Biochemist: An arginine on a helix of the bacterial ribosomal protein uL29 stands out at this site, flanked by both chains of an antibody Fv. Residues are numbered sequentially along each chain.

The target is: MKNYELREMDIAELKLQLQELNRTMFNLRYQKITNRLENNLRIRDVRREIARVNTIITEKTKSVERKA

The starting Fv is: VH: QVQLQQSGSEMARPGASVKLPCKASGDISKVLAYHWVKQRHGHGPEWIGNILPKLDVENYAEKFKNKVTLTVDRSSRTVYMHLSRLTSEDSAVYYCTRLTYSGELDYWGQGTSLTVSS VL: DILMTQTPLSLPVSLGDQASISCRSSQNLLNSDGYNNFEWYLQRPGQSPKLLIYKVSNRASGVPDRFSGSGSGTDFTLKISRVEAEDLGIYYCFQSSRLPDTFGGGTKLEIK

This is the structural model for those sequences.
């Protein structure tokens, strides 16, 4: 549940998590289109996590740009 | 020190089911994904699927989706692979691995050797 | 599914030779971030696979600099500048850009 834990990761680690989440989301959407998805709440949960990770990447990117 | 602990050997009869454990030595919810790999003797590895414990979401290769179910038990910090309707073709070494924070699968369990025979 | 095709299937060498192993993917592995999630593994007899190279060209911790990876998109190469006895075994390429993850068929590096 922890934005705290995500914020301790560097940008490279967060981008890795985003890559895994994005390809999982693609797979879930494919399952929904083919009527094979049993739990539609999984799409919502993955979408929320993607949003959290993107927010933290943006925060860290702006912080790095100011220090540069 | 082993960070993913698997049982060494498992035996089962054709038609049975088996549940292979992979015990993590850390907070299981901090790992994005746990992966399972099958390797039959004399053959290359095959990716079976993964589970994202934080979200309780699984992905399976098409070949394994009717054979394998991945689950997580947070209280015991253990990921399980359930294999059903076993045949001799399920005899293999099964590895669990986890995605590292640097983006590679370099934390591999030692593997479980499953033997399916009458 | 992305097919990973390795060549050669068997590569006999003498110690000290240069070795080169090729892997081709059936689809472009480039992610939107500009990275190819492509790895090389070595499996010695009786052992689990061991990561050598990740993201095409980055050596994993403890991997000697005689190992180098290169490539992009669909064509990837692993080179060993001077083969040592500990390098013998089966090399597998692996992609995790698209689900399902897939391995190549392997290249056996062996002494002739």
């Amino acid at each position: 549940m922890k934005n705290y834990e995500l914020r301790e990761m560097d940008i490279a680690e967060l981008k890795l998590q985003l890559q895994e989440l994005n390809r999982t989301m693609f797979n879930l959407r494919y399952q929904k289109i083919t009527n094979r998805l049993e739990n539609n709440l999984r799409i919502r949960d993955v979408r929320r996590e993607i949003a959290r990770v993107n927010t933290i990447i943006t925060e860290k990117t702006k912080s790095v740009e100011r220090k540069a | 020190q082993v960070q993913l602990q698997q049982s060494g050997s498992e035996m089962a009869r054709p038609g049975a089911s088996v549940k292979l454990p992979c015990k993590a030595s850390g907070d299981i919810s901090k790992v994005l994904a746990y992966h399972w790999v099958k390797q039959r003797h004399g053959h290359g590895p095959e990716w079976i699927g993964n589970i994202l414990p934080k979200l309780d979401v699984e992905n399976y290769a098409e070949k394994f989706k009717n054979k394998v179910t991945l689950t997580v038990d947070r209280s015991s910090r253990t990921v399980y692979m359930h294999l059903s309707r076993l045949t001799s073709e399920d005899s293999a070494v099964y590895y669990c691995t986890r995605l590292t924070y640097s983006g590679e699968l370099d934390y591999w369990g030692q593997g479980t050797s499953l033997t399916v025979s009458s | 599914d992305i097919l990973m095709t390795q060549t050669p299937l068997s590569l006999p060498v003498s110690l000290g030779d240069q070795a080169s192993i090729s892997c081709r993917s059936s689809q472009n592995l480039l992610n939107s971030d500009g990275y190819n999630n492509f790895e090389w593994y070595l499996q010695r007899p009786g052992q689990s696979p061991k990561l050598l190279i990740y993201k095409v060209s980055n050596r994993a911790s403890g991997v000697p600099d005689r190992f180098s990876g290169s490539g992009s998109g669909t064509d990837f190469t692993l080179k060993i500048s001077r083969v040592e006895a500990e390098d013998l075994g089966i090399y597998y390429c692996f992609q995790s850009s698209r689900l399902p993850d897939t391995f190549g068929g392997g290249t056996k590096l062996e002494i002739k």

Structural biologist: That is target R23, which faces light-chain CDR-L3. Every structure and binding effect here, however believable, is computed rather than measured.

Biochemist: What does heavy-chain T100E do in CDR-H3?

Structural biologist: Predicted binding is about level, so the starting design remains the incumbent, our best so far. T100 only grazes target L16, and glutamate finds no steady partner. The pose shifts, trading the salt bridge between heavy-chain K54 and target E49 for one between heavy-chain K30 and target E13.

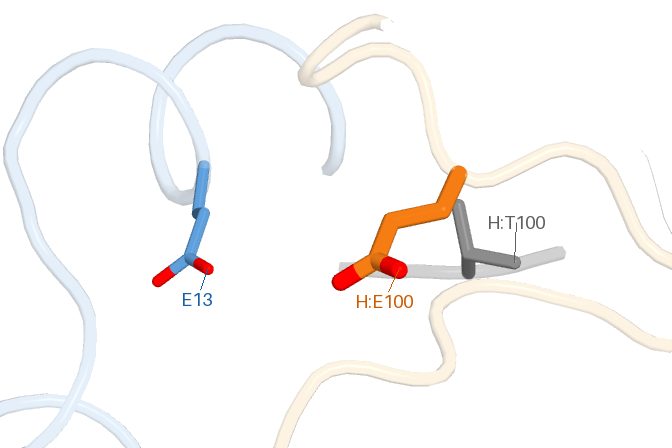
Heavy-chain T100E with target E13, showing the old side chain in gray, the new in orange and the target in blue. These views use one predicted model apiece and draw its polar contacts as dashes; the discussion ignores those that don't recur across predictions.

Biochemist: And light-chain L99E/D101E in CDR-L3?

Structural biologist: The predicted effect is negative. L99 lies against target R23 and N27, while D101 forms a salt bridge with R23. The variant has no reliable pose, and this pair alone cannot tell us which replacement is responsible.

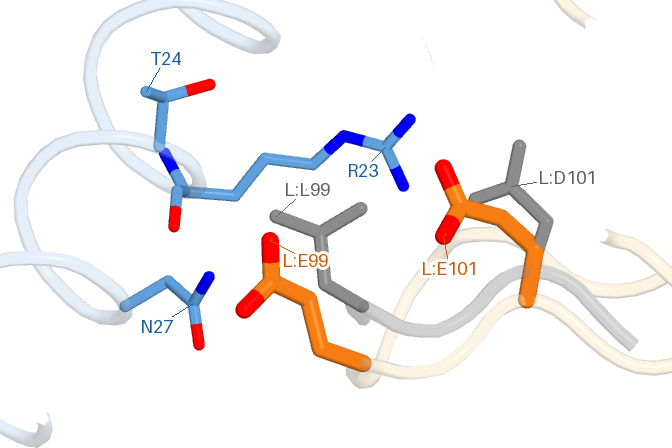
Light-chain L99E/D101E overlaid on the incumbent's pose, with target R23, T24 and N27.

Biochemist: What about heavy-chain L52S in CDR-H2?

Structural biologist: It is predicted to destabilize the complex. Leucine rests against target T24, whereas the serine variant cannot be placed with confidence. A small polar side chain probably supplies too little nonpolar surface here.

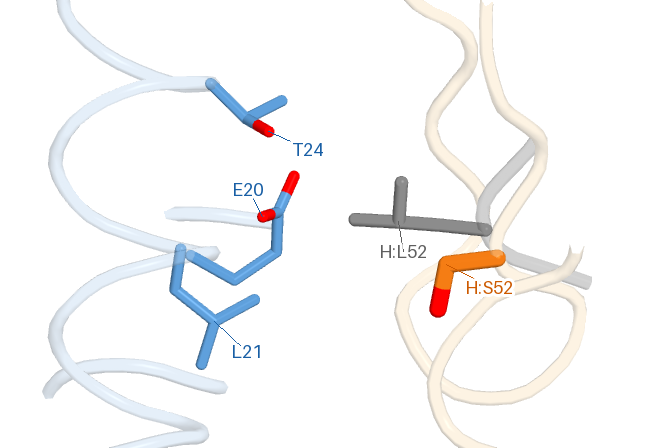
Heavy-chain L52S overlaid on the incumbent's pose, with target E20, L21 and T24.

Biochemist: How does heavy-chain K54D fare in the same loop?

Structural biologist: The replacement is predicted to diminish binding. Lysine pairs with target E49, despite the like charge of target R52 nearby. No dependable pose emerges with aspartate, which plausibly turns attraction to E49 into repulsion.

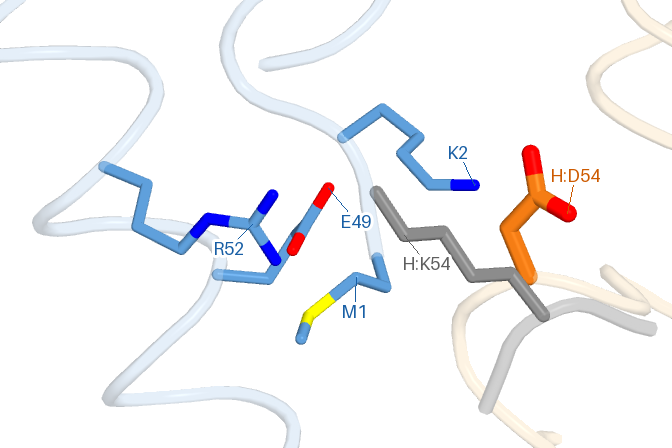
Heavy-chain K54D overlaid on the incumbent's pose, with target E49 and R52.

Biochemist: Suppose we combine the replacements as heavy-chain S102V/light-chain D101L?

Structural biologist: Predicted binding hardly changes, and the incumbent stays. Valine in CDR-H3 settles against target L16, which serine only brushes. Leucine keeps contact with target R23 but gives up the salt bridge. Heavy-chain K30 also gains contacts while K54 loses target E49, so gains and losses may cancel.

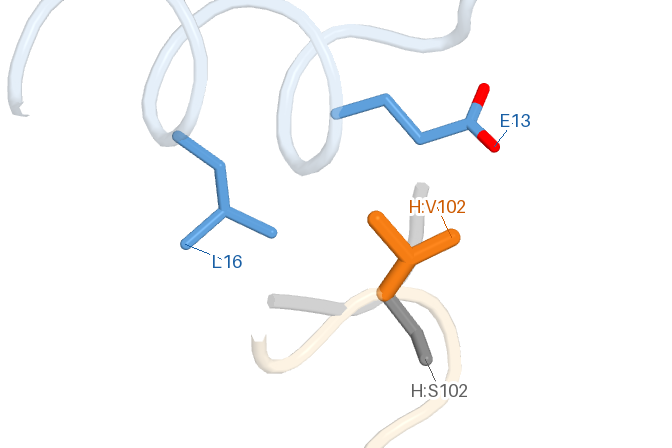
Heavy-chain S102V with target E13 and L16.

Biochemist: What happens with heavy-chain K54R/Y101K?

Structural biologist: The pair is predicted to boost binding and becomes the incumbent. Arginine keeps the bridge to target E49, adds one to E5, hydrogen-bonds to the K2 backbone and touches L6. In CDR-H3, lysine retains tyrosine's contact with target E13 but loses M9. Heavy-chain S29 and K30 also engage target E5 and E8, respectively. Positive charge seems suited to this acidic surface, though the variant cannot divide the credit.

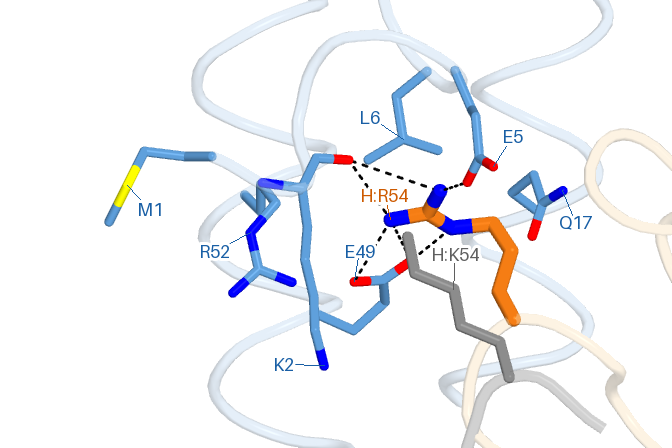
Heavy-chain K54R with target K2, E5, L6 and E49.

Biochemist: Does light-chain R98Q matter?

Structural biologist: The predicted effect is neutral, so it is not kept. Both side chains merely skim target R23, suggesting that this CDR-L3 position contributes little.

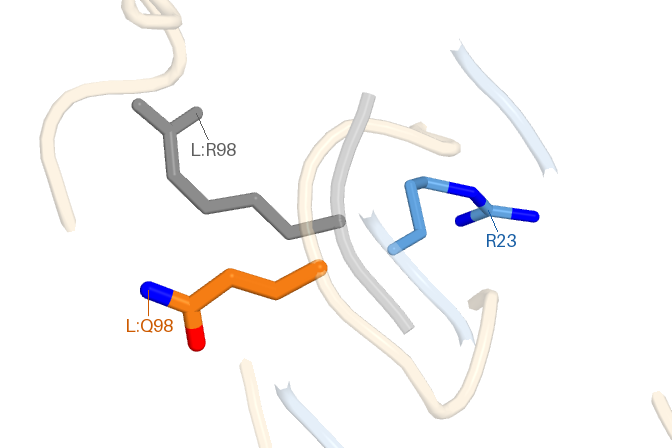
Light-chain R98Q with target R23.

Biochemist: And heavy-chain K101S?

Structural biologist: That variant is predicted to destabilize the complex. Serine still touches target E13, but heavy-chain S29 and K30 lose their bonds to target E5 and E8. Lysine's length or charge may help seat the neighboring loop, an inference since it forms no salt bridge with E13 itself.

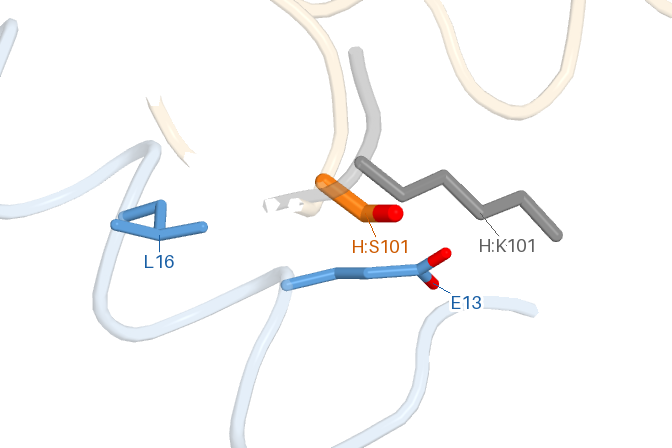
Heavy-chain K101S with target E13 and L16.

Biochemist: What does heavy-chain L52F give?

Structural biologist: The predicted effect is strongly negative. In the incumbent, leucine nestles against target E20; with phenylalanine, the pose is uncertain. The ring may be too bulky. Taken with serine, this suggests a space that fits a medium-sized aliphatic side chain.

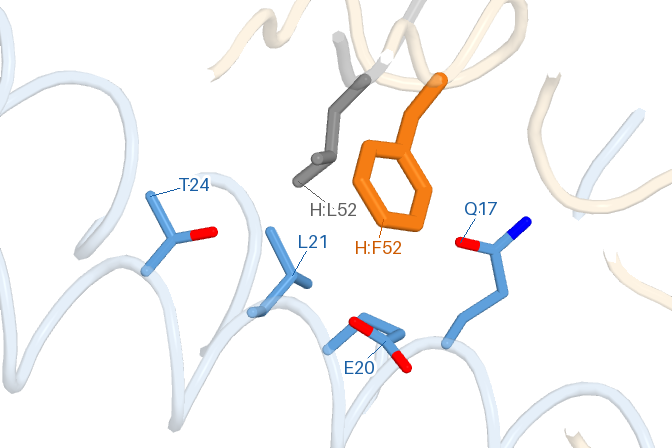
Heavy-chain L52F overlaid on the incumbent's pose, with target E20, L21 and T24.

Biochemist: How about light-chain L99E alone?

Structural biologist: It is predicted to diminish binding sharply. Leucine lies along target R23 and N27, and the glutamate variant has no trustworthy pose. A nearby arginine might seem to invite an acid, but this position apparently needs nonpolar contact.

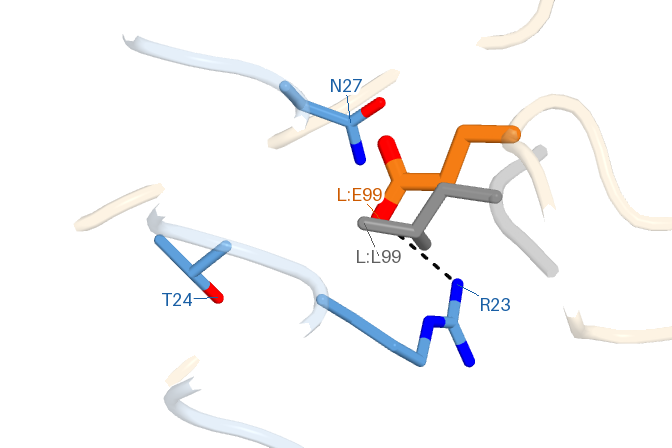
Light-chain L99E overlaid on the incumbent's pose, with target R23, T24 and N27.

Biochemist: What about heavy-chain L55I in CDR-H2?

Structural biologist: This replacement is predicted to stabilize the complex and is carried forward. Both isomers touch target V46 and E49, and the only new neighbor pair, heavy-chain D27 and target E5, shares a charge. The contacts do not explain the gain, though branching nearer the backbone might improve the fit.

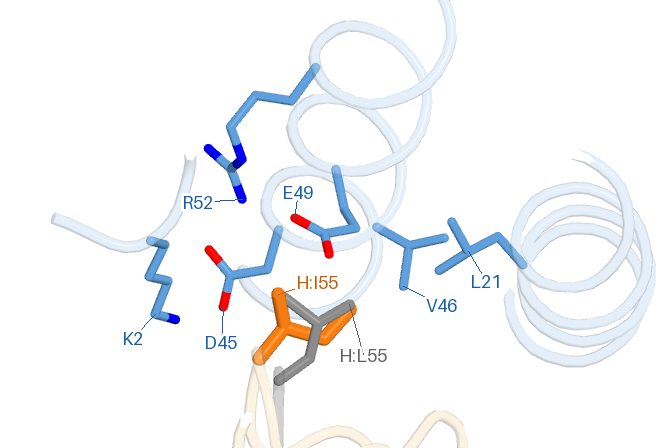
Heavy-chain L55I with target V46 and E49.

Biochemist: And light-chain D101E alone?

Structural biologist: Predicted binding is essentially unchanged, leaving the incumbent in place. Glutamate keeps the salt bridge to target R23 and adds close contact with it, but also approaches target E20, perhaps offsetting any benefit. That points to L99E as the likely liability in the earlier pair.

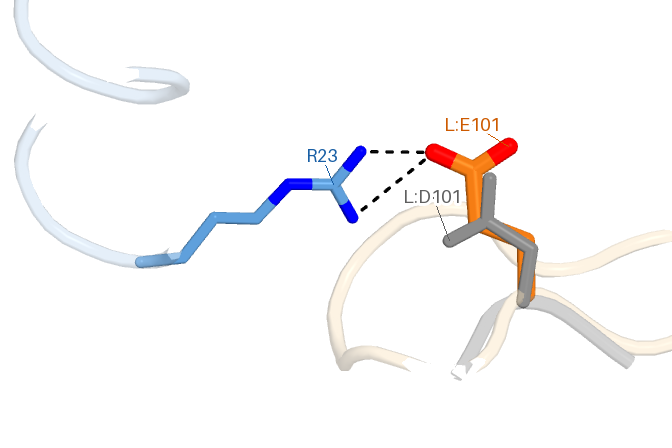
Light-chain D101E with target R23.

Biochemist: What does heavy-chain L32P do in CDR-H1?

Structural biologist: The predicted effect is positive, making this the new incumbent. Proline keeps leucine's contacts with target L16 and Q17, while heavy-chain A33 takes over at E20. Heavy-chain K30 gains contact with target M9 and a backbone hydrogen bond to Q17. Heavy-chain D27 no longer crowds target E5, although light-chain D33 loses its bond to target Q19. Proline may hold the loop in a favorable shape.

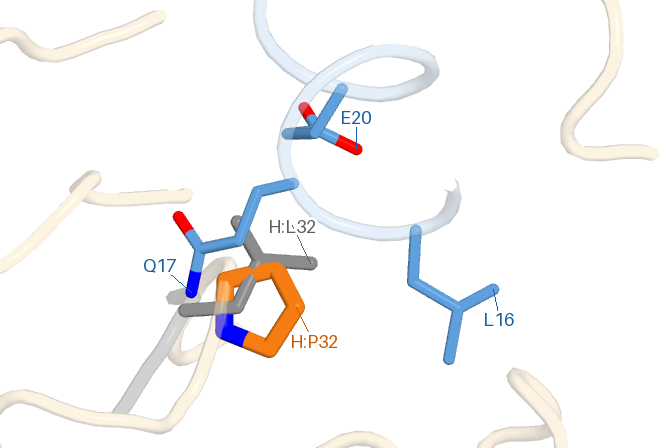
Heavy-chain L32P with target L16, Q17 and E20.

Biochemist: How does heavy-chain R54Y/D56Q turn out?

Structural biologist: Together they are predicted to diminish binding. Tyrosine touches target M1 and hydrogen-bonds to its backbone, but forfeits arginine's bridges to E5 and E49. Glutamine, also in CDR-H2, loses the backbone hydrogen bond that D56 makes with target R42. Either loss could matter.

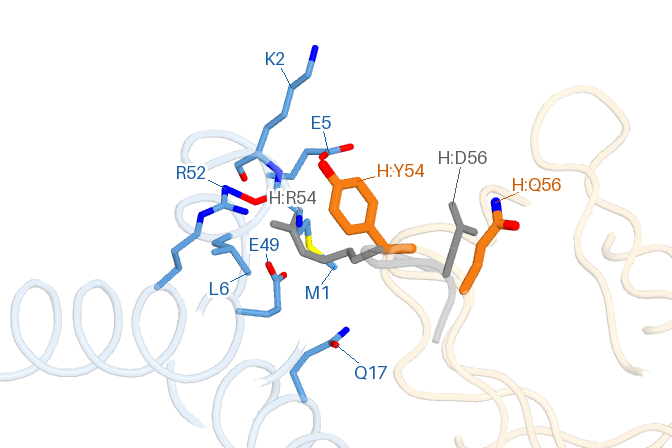
Heavy-chain R54Y/D56Q with target M1, E5 and E49.

Biochemist: And heavy-chain R54K?

Structural biologist: Returning to lysine is predicted to destabilize the complex. It keeps target L6 and the bridge to E49, but loses M1 and the bridge to E5. This isolates a preference for arginine, whose broad guanidinium group can probably span both glutamates.

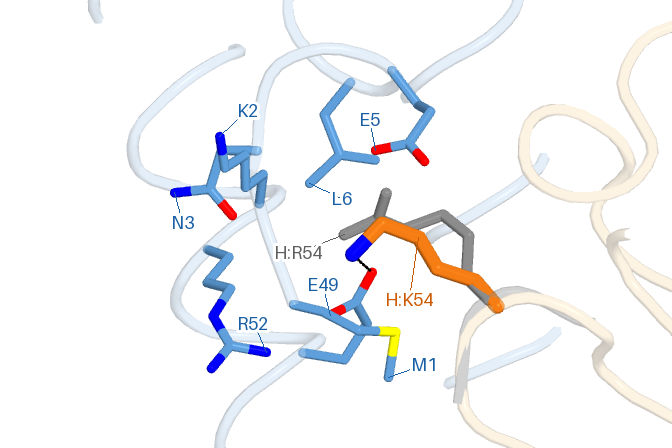
Heavy-chain R54K with target M1, E5, L6 and E49.

Biochemist: Which design comes out best overall?

Structural biologist: The one carrying heavy-chain L32P/K54R/L55I/Y101K, with the light chain unchanged. It is predicted to bind far better than the start, with a confidently modelled interface.

Its sequence is: VH: QVQLQQSGSEMARPGASVKLPCKASGDISKVPAYHWVKQRHGHGPEWIGNILPRIDVENYAEKFKNKVTLTVDRSSRTVYMHLSRLTSEDSAVYYCTRLTKSGELDYWGQGTSLTVSS VL: DILMTQTPLSLPVSLGDQASISCRSSQNLLNSDGYNNFEWYLQRPGQSPKLLIYKVSNRASGVPDRFSGSGSGTDFTLKISRVEAEDLGIYYCFQSSRLPDTFGGGTKLEIK

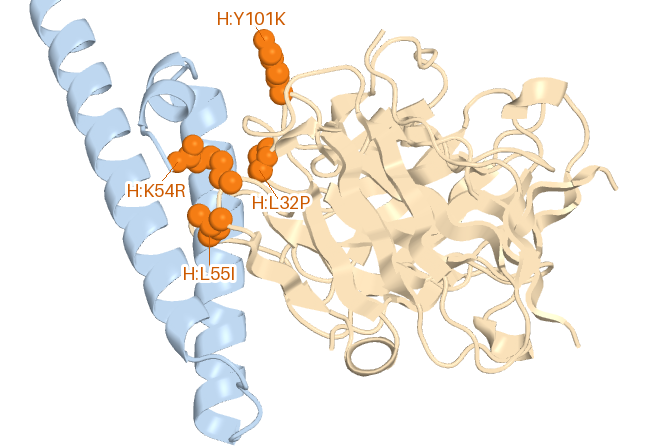
The final complex, with the target pale blue, the binder pale orange and side chains that differ from the start as orange spheres.

Biochemist: So what does this target want from a binder?

Structural biologist: The predictions favor positive charge facing its acidic patches: heavy-chain R54 between target E5 and E49, and heavy-chain K101 beside target E13. They also favor well-fitted nonpolar side chains: heavy-chain P32 against target L16 and Q17, heavy-chain L52 against target E20 and L21, heavy-chain I55 against target V46 and E49, and light-chain L99 along target R23 and N27.

Light-chain 101 accepts either acid opposite target R23, and light-chain 98 seems peripheral. Heavy-chain N50, N59, E58 and E62 make polar links to target E20, T24/N27, R42 and R36, respectively, but their importance is untested. The predictions argue against an acid at heavy-chain 54 or light-chain 99, serine or phenylalanine at heavy-chain 52, and serine at heavy-chain 101.